Side-chain swaps in a nanobody against a DUF2141 protein

The site on this target, a DUF2141 domain-containing protein from Bacteroidota, posed a mixed chemical problem. Aromatic rings, mostly tyrosines, lay among acidic loops and scattered basic residues, so a binder had to cover greasy surface while accommodating hydroxyl groups and charges. All structures and binding outcomes described here were computed, and none was measured.

Target sequence, possibly one domain of the protein: MKIIHSLFLIIFLSVNGFAQKMIATPIGQPQIVYSENGIIVSSQLTECQNLDRDEKMTYNILTLTNNNNVPATLKMRQDSYYNDKCYTCENDEYTFTFNLGASESKQGSCYGDTNPALSVFHSMKDGYYKEVLTDLKMNIVRLN

Starting nanobody: EVQLVESGGGLVQAGGSLRLSCVASGIRFLSLFFAWYRQPPGNERDWVATIFGDKLRYADSVKGRFTVSRDNAKNTLYLQMNSLEPEDTATYYCWDPPRQIWGQGTLVTVSS

Predicted starting complex, target first:
Amino acid sequence: MKIIHSLFLIIFLSVNGFAQKMIATPIGQPQIVYSENGIIVSSQLTECQNLDRDEKMTYNILTLTNNNNVPATLKMRQDSYYNDKCYTCENDEYTFTFNLGASESKQGSCYGDTNPALSVFHSMKDGYYKEVLTDLKMNIVRLN
Amino acid sequence: EVQLVESGGGLVQAGGSLRLSCVASGIRFLSLFFAWYRQPPGNERDWVATIFGDKLRYADSVKGRFTVSRDNAKNTLYLQMNSLEPEDTATYYCWDPPRQIWGQGTLVTVSS
């Protein structure tokens, strides 16, 4: 009971930090998109609504977890495909370094406010951005 | 801290040209796309143009007159504005939709 209340408080404070500008609505279930050597990435398709501009954008919100009992320094490559064309394959700016403690997770957010490298734009319904994410390929190398 | 800073605005006669710049600081280009918006005096912000990877889109009112480009080495987005009309008078903003970041704006005044 006490642990559950503490977890709800943490989640509620995080939502309150964004609630006045933004609504995040999960679409479907999270999917595991990478799982090797105790490093796990899950992806949650999420509709993100910016209330200030009446805009809706869909993101893949990634959760990166070090499920090992020791810290990990990770190099993550993201190859993002929109309408079957890779837009990041030739751009080394989509290779990211993460430092995760034992059992630590990091999670993206709507519009990339936290951990922008874990906040992958998917699509914009009825808007000016017509490209749709059709594949996200990920390679993770442990550096330590 | 990530910031967008617009520059290049000013007073220009109708038919003239201006080039606006938007410099991103605090982060290299992680976003696939940026946009230009403008706010005419006393009106709401209007979409002008979008760059998504190598794809460019323009509002009908500026198509053929305005050109977006970017220089990734300089973290800079450009808006080349040709054949300017008095209706193009506005504060111009660059916008990073993934991060919800607006620049502070640069004023363009087109005199007849």

Residues were numbered sequentially along each chain, not by an antibody convention. Each mutant was made from the current lead and compared with it. Swapped residues always belonged to the binder.

Mutant 1. The starting design received L32->Y in CDR1 and P98->D in CDR3. L32 had rested against target Y82 and Y94, while P98 had made a backbone hydrogen bond to target G112. The modelled interaction got stronger, and this mutant became the current lead. In a shifted pose, Y32 kept the old partners and added target Y87 and T88, and D98 both touched and hydrogen-bonded to Y94. A broader ring and a new hydrogen-bond acceptor plausibly suited this tyrosine-rich patch, but their contributions could not be separated.

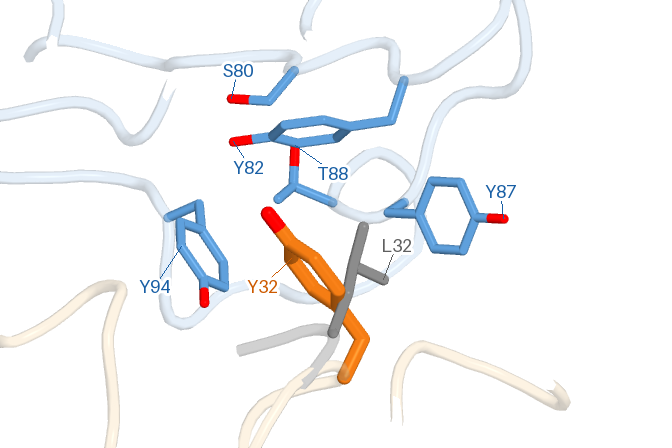
L32->Y near target Y82, Y87, T88 and Y94, with the old binder laid onto the new pose, the old side chain gray, the new one orange and target residues blue. Here and below, any dashes link polar atoms that lie close in one sampled model; the text counts only contacts that most of the models share.

Mutant 2. The swap K55->P altered a CDR2 lysine that had formed a salt bridge with target E131. Computed binding fell sharply, and the lead was kept. The mutant could not be placed reliably on the target. Proline removed the positive charge and also restricts the backbone, so it may have distorted the loop as well as breaking the ion pair.

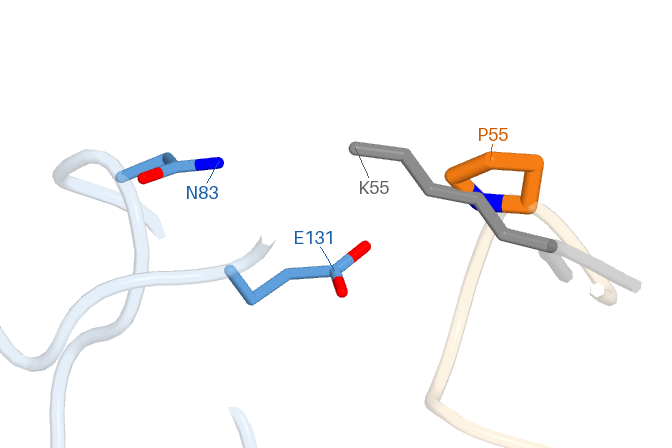
K55->P beside target N83 and E131.

Mutant 3. In CDR1, F29->R replaced a ring that had only grazed target N91. Computed binding went up, and R29 was carried forward. The arginine lay against N91 and hydrogen-bonded to the backbone of target E90, while contacts around target Y128 and Y129 rearranged. Because the target loop from E90 to E93 is polar and acidic, a long, positive hydrogen-bond donor probably matched it better than phenylalanine had.

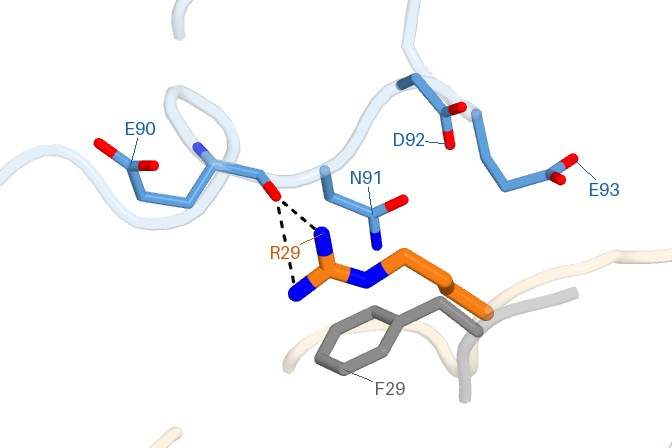
F29->R at the target loop of E90, N91, D92 and E93.

Mutant 4. This mutant combined R57->Y in CDR2 with P97->G and R99->Y in CDR3. R57 had touched target K130 and paired with E131. P97 had contacted target M57 and Y129, with a backbone hydrogen bond to Y59, and R99 had merely brushed target E93, G112 and P116. Together the swaps strengthened the modelled interaction, and all three entered the lead. Y57 lay on Y129 and E131 and hydrogen-bonded to the latter, G97 kept the bond to Y59, and Y99 settled on P116. Binder W95 now reached M57, and binder D54 paired with target K85. Tyrosine at position 57 may have helped by offering both a ring and a hydroxyl, though no swap was isolated.

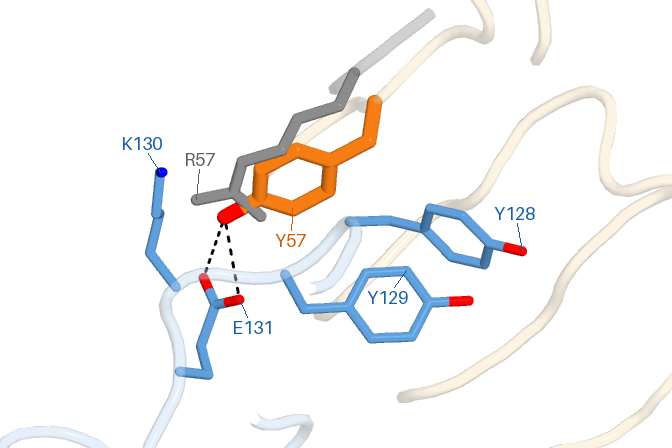
R57->Y among target Y128, Y129, K130 and E131.

Mutant 5. A35->L, at the end of CDR1, was paired with D54->Q in CDR2. A35 had been in marginal contact with target Y129, and D54 had held the salt bridge to K85. The modelled interaction became weaker, so neither swap was retained. L35 only skimmed target E55, M57 and Y129, Q54 hardly met K85, and binder L30 and Q100 lost hydrogen bonds. Removing the negative charge may have been costly, or the bulkier leucine may have nudged the binder out of position.

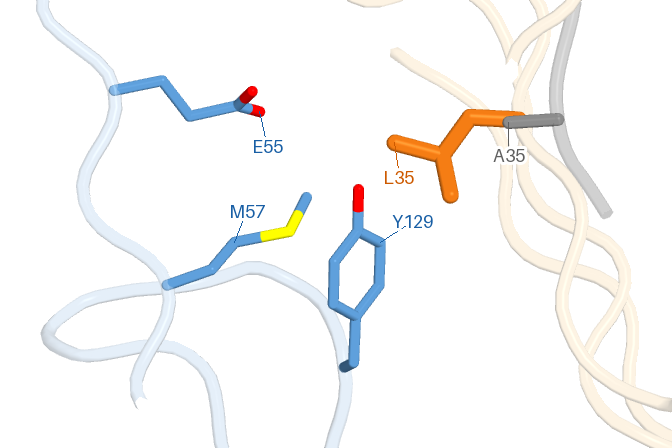
A35->L facing target E55, M57 and Y129.

Mutant 6. The swaps were L30->E in CDR1 and F52->L in CDR2. The backbone of L30 had hydrogen-bonded to target N91, and F52 had nestled among target Y82, Y87, F121 and E131. Computed binding dropped steeply, leaving the lead unchanged. No trustworthy pose emerged. Leucine may have been too small to fill the aromatic cluster, and glutamate may have been repelled by the acidic loop; either could account for the loss.

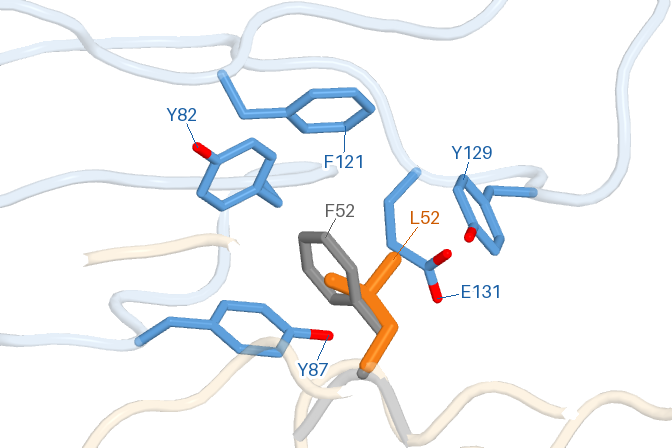
F52->L near target Y82, Y87, F121, Y129 and E131, with the mutant laid onto the earlier design's pose.

Mutant 7. S31->W in CDR1 came with T50->I in CDR2. S31 had scarcely reached target Y94, whereas T50 had both touched and hydrogen-bonded to target Y129. The result was a much weaker modelled interaction, and the mutant was set aside. Despite its size, W31 still only grazed Y94. I50 contacted Y128 and Y129 but had no hydroxyl for the hydrogen bond. That missing bond was a plausible cause, although the tryptophan may also have disturbed CDR1, where I27 lost contact with target E93.

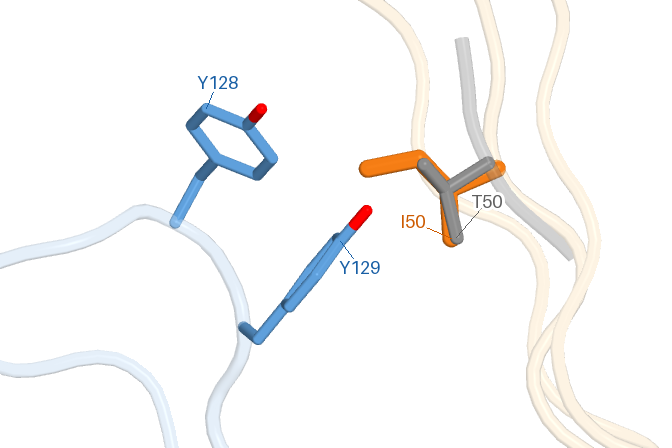
T50->I next to target Y128 and Y129.

Mutant 8. D54->E lengthened the CDR2 acid that had paired with target K85, and Y99->R replaced the CDR3 ring resting on target P116. Computed binding stayed about level, and the lead kept D54 and Y99. E54 made little contact with K85, and R99 little with E93, G112 or P116. Unless the swaps offset each other, neither the close salt bridge nor the ring contact was essential.

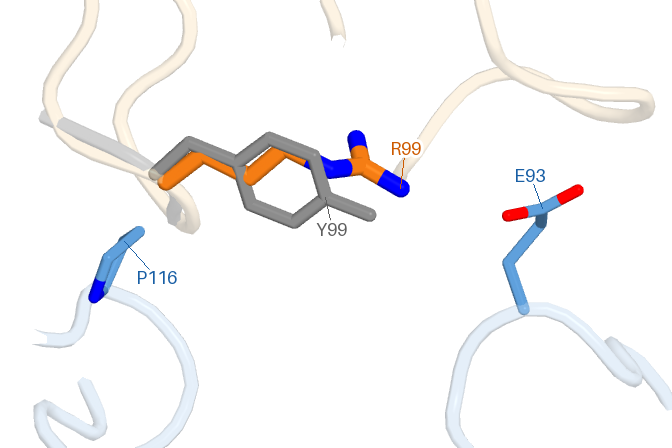
Y99->R near target E93 and P116.

Mutant 9. R28->F in CDR1 accompanied Y57->K in CDR2. R28 had engaged target E93 through a salt bridge and a backbone hydrogen bond, while Y57 had lain on target Y129 and hydrogen-bonded to E131. Computed binding went far down, and both swaps were dropped. The binder's placement became too uncertain to assign contacts. Losing a charge partner for the acidic loop and a ring against Y129 probably loosened separate anchors, in unknown proportion.

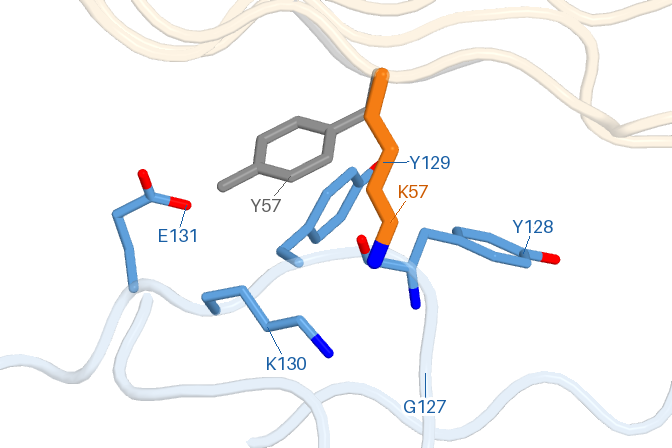
Y57->K near target Y128, Y129, K130 and E131, with the mutant overlaid on the earlier design's pose.

Mutant 10. This mutant carried R29->G, T50->I and Y99->F, one in each CDR. R29 had contacted target N91 and the E90 backbone, T50 had hydrogen-bonded to target Y129, and Y99 had rested on target P116. The modelled interaction weakened greatly, and the lead stood. F99 preserved the P116 contact, making it the least likely cause. G29 only brushed E93, binder I27 and L30 lost their hold on the same target loop, and I50 again touched Y129 without a hydrogen bond. The loss of polar side chains at 29 and 50 was the likelier explanation.

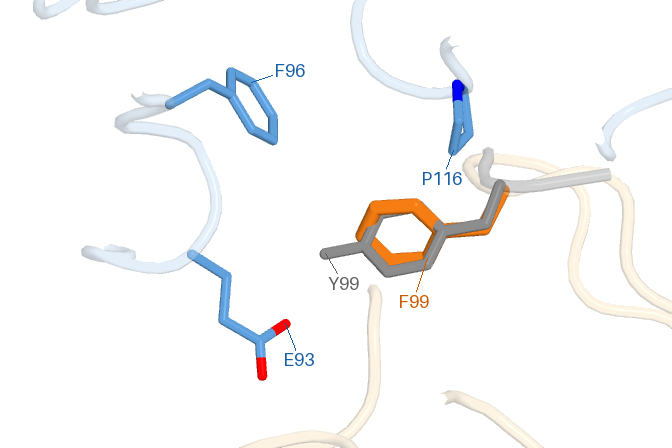
Y99->F near target E93, F96 and P116.

Mutant 11. Adjacent CDR1 positions received S31->T and Y32->L. S31 had made only slight contact with target Y94. Y32 had spanned target Y82, Y87, T88 and Y94 and hydrogen-bonded to Y82. Computed binding rose, making this the current lead. T31 sat against Y94, while L32 kept Y82 and Y87 and bonded to Y94 through its backbone. Binder R28 gained hydrogen bonds to the backbone of target D92 and T95, and binder F33 reached target M57. The pair may have let CDR1 seat more closely. The return to leucine also suggested that P98->D had mattered in mutant 1, though it was never tested alone.

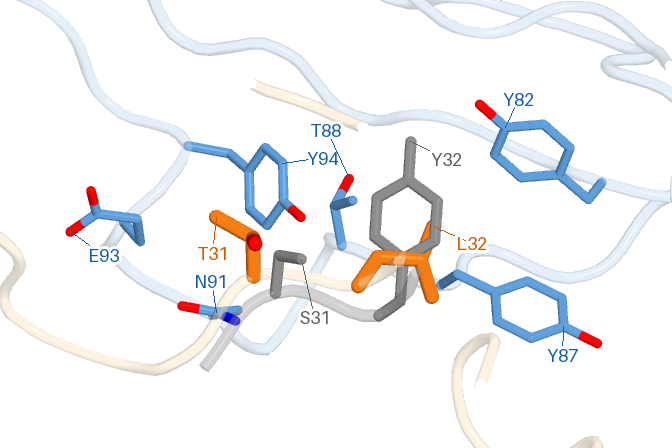
Y32->L and S31->T near target Y82, Y87, T88 and Y94.

Mutant 12. F33->L in CDR1 was combined with T50->W in CDR2. F33 had covered target M57, F121 and Y129, and T50 had hydrogen-bonded to that same Y129. A large fall in computed binding followed, and the lead was retained. L33 kept only F121, while W50 spread over M57, F121, M124 and Y129 without the hydrogen bond. The salt bridge from binder D54 and the bond from binder Y57 to the K130 backbone also disappeared. Tryptophan apparently took over the surface that F33 had covered, perhaps displacing CDR2 in doing so.

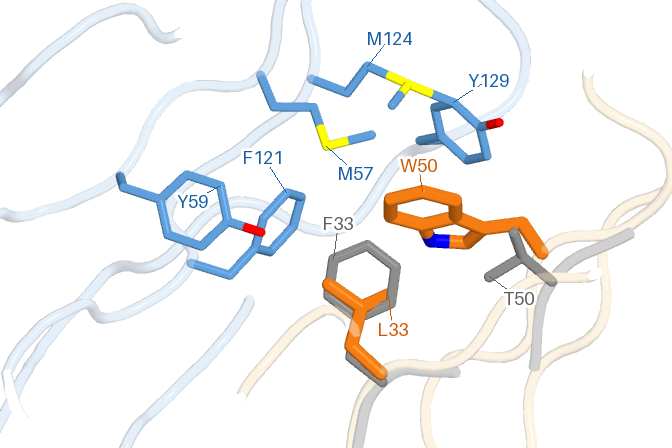
T50->W and F33->L among target M57, Y59, F121, M124 and Y129.

Mutant 13. R29->W and T31->S in CDR1 were joined by Y57->R in CDR2. R29 had touched target N91 and by now paired with D92, and T31 had leaned on target Y94. Y57 had contacted target Y128 and Y129 and hydrogen-bonded to E131 and the K130 backbone. The modelled interaction got much weaker, so none was carried forward. W29 found no lasting partner, S31 hardly reached Y94, and binder R28 lost its bonds to D92 and T95. R57 formed a salt bridge with E131 but left the target tyrosines. Each swap removed a feature of an earlier gain, and the loss may have been shared.

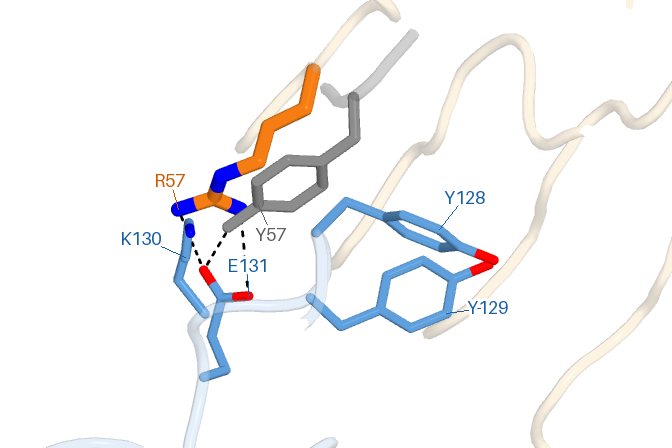
Y57->R beside target Y128, Y129, K130 and E131.

Mutant 14. CDR1 received L30->I and L32->R. These leucines had made backbone hydrogen bonds to target N91 and Y94, respectively, and L32 had also touched target Y82 and Y87. Computed binding went down markedly, and the lead did not change. All those contacts survived, and R32 even added a hydrogen bond to Y82, so the local contacts did not explain the result. Farther away, binder K55, Y57 and Y99 each lost a contact. Partly burying a charge among the tyrosines, or branching the side chain at 30, may have carried a cost.

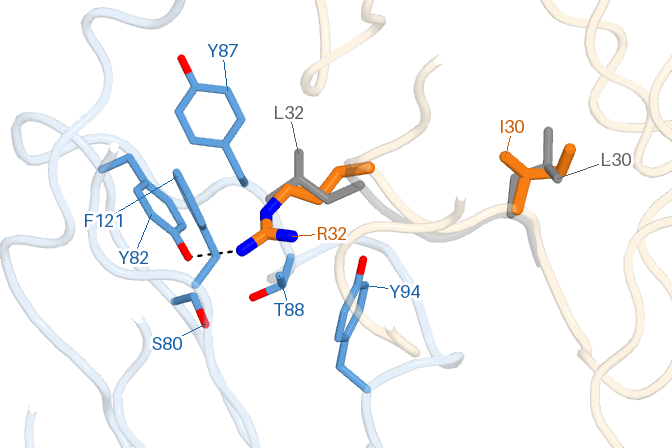
L32->R and L30->I near target Y82, Y87, Y94 and F121.

Mutant 15. The CDR3 swap Q100->R replaced a glutamine that had touched target Y59 and C110 and hydrogen-bonded to the S109 backbone. The modelled interaction was essentially unchanged, and Q100 stayed. R100 contacted Y59 and Y111 and hydrogen-bonded to S119 and the backbone of S109, C110 and Y111. The cost of stripping water from a flexible, charged side chain may have cancelled the extra bonds.

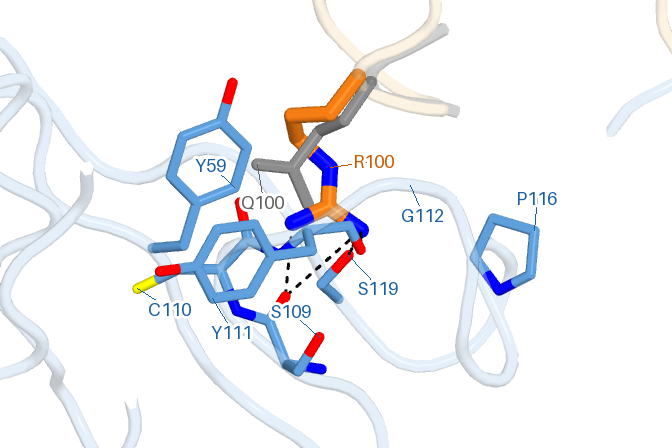
Q100->R near target Y59, S109, C110, Y111 and S119.

Mutant 11 was the best design overall, with a confidently modelled interface and computed binding far above the start. It retained F29->R, S31->T, R57->Y, P97->G, P98->D and R99->Y.

Final nanobody: EVQLVESGGGLVQAGGSLRLSCVASGIRRLTLFFAWYRQPPGNERDWVATIFGDKLYYADSVKGRFTVSRDNAKNTLYLQMNSLEPEDTATYYCWDGDYQIWGQGTLVTVSS

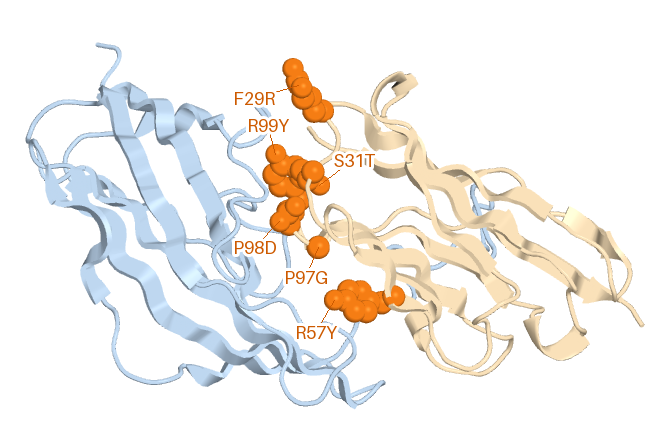
The final complex, with the target pale blue, the binder pale orange and side chains that differ from the start as orange spheres.

For this target, the predictions favored positive side chains at binder positions 28 and 29, facing the acidic loop from E90 to E93. They favored F33 and F52 against the hydrophobic surface around target F121, with T31, L32 and D98 fitted around target Y82, Y87 and Y94. Target Y129 was best served by a small hydroxyl-bearing residue at binder position 50 and a tyrosine at 57 that also reached E131. Positions 99 and 100 appeared more tolerant, as did the length of the acid at 54.

The clearest change to avoid was proline at 55. Mutants with hydrophobic replacements at 50, leucine at 33 or 52, basic residues at 32 or 57, glutamate at 30, or no arginine at 28 or 29 also had much weaker predicted binding, although each carried other swaps that could share the blame.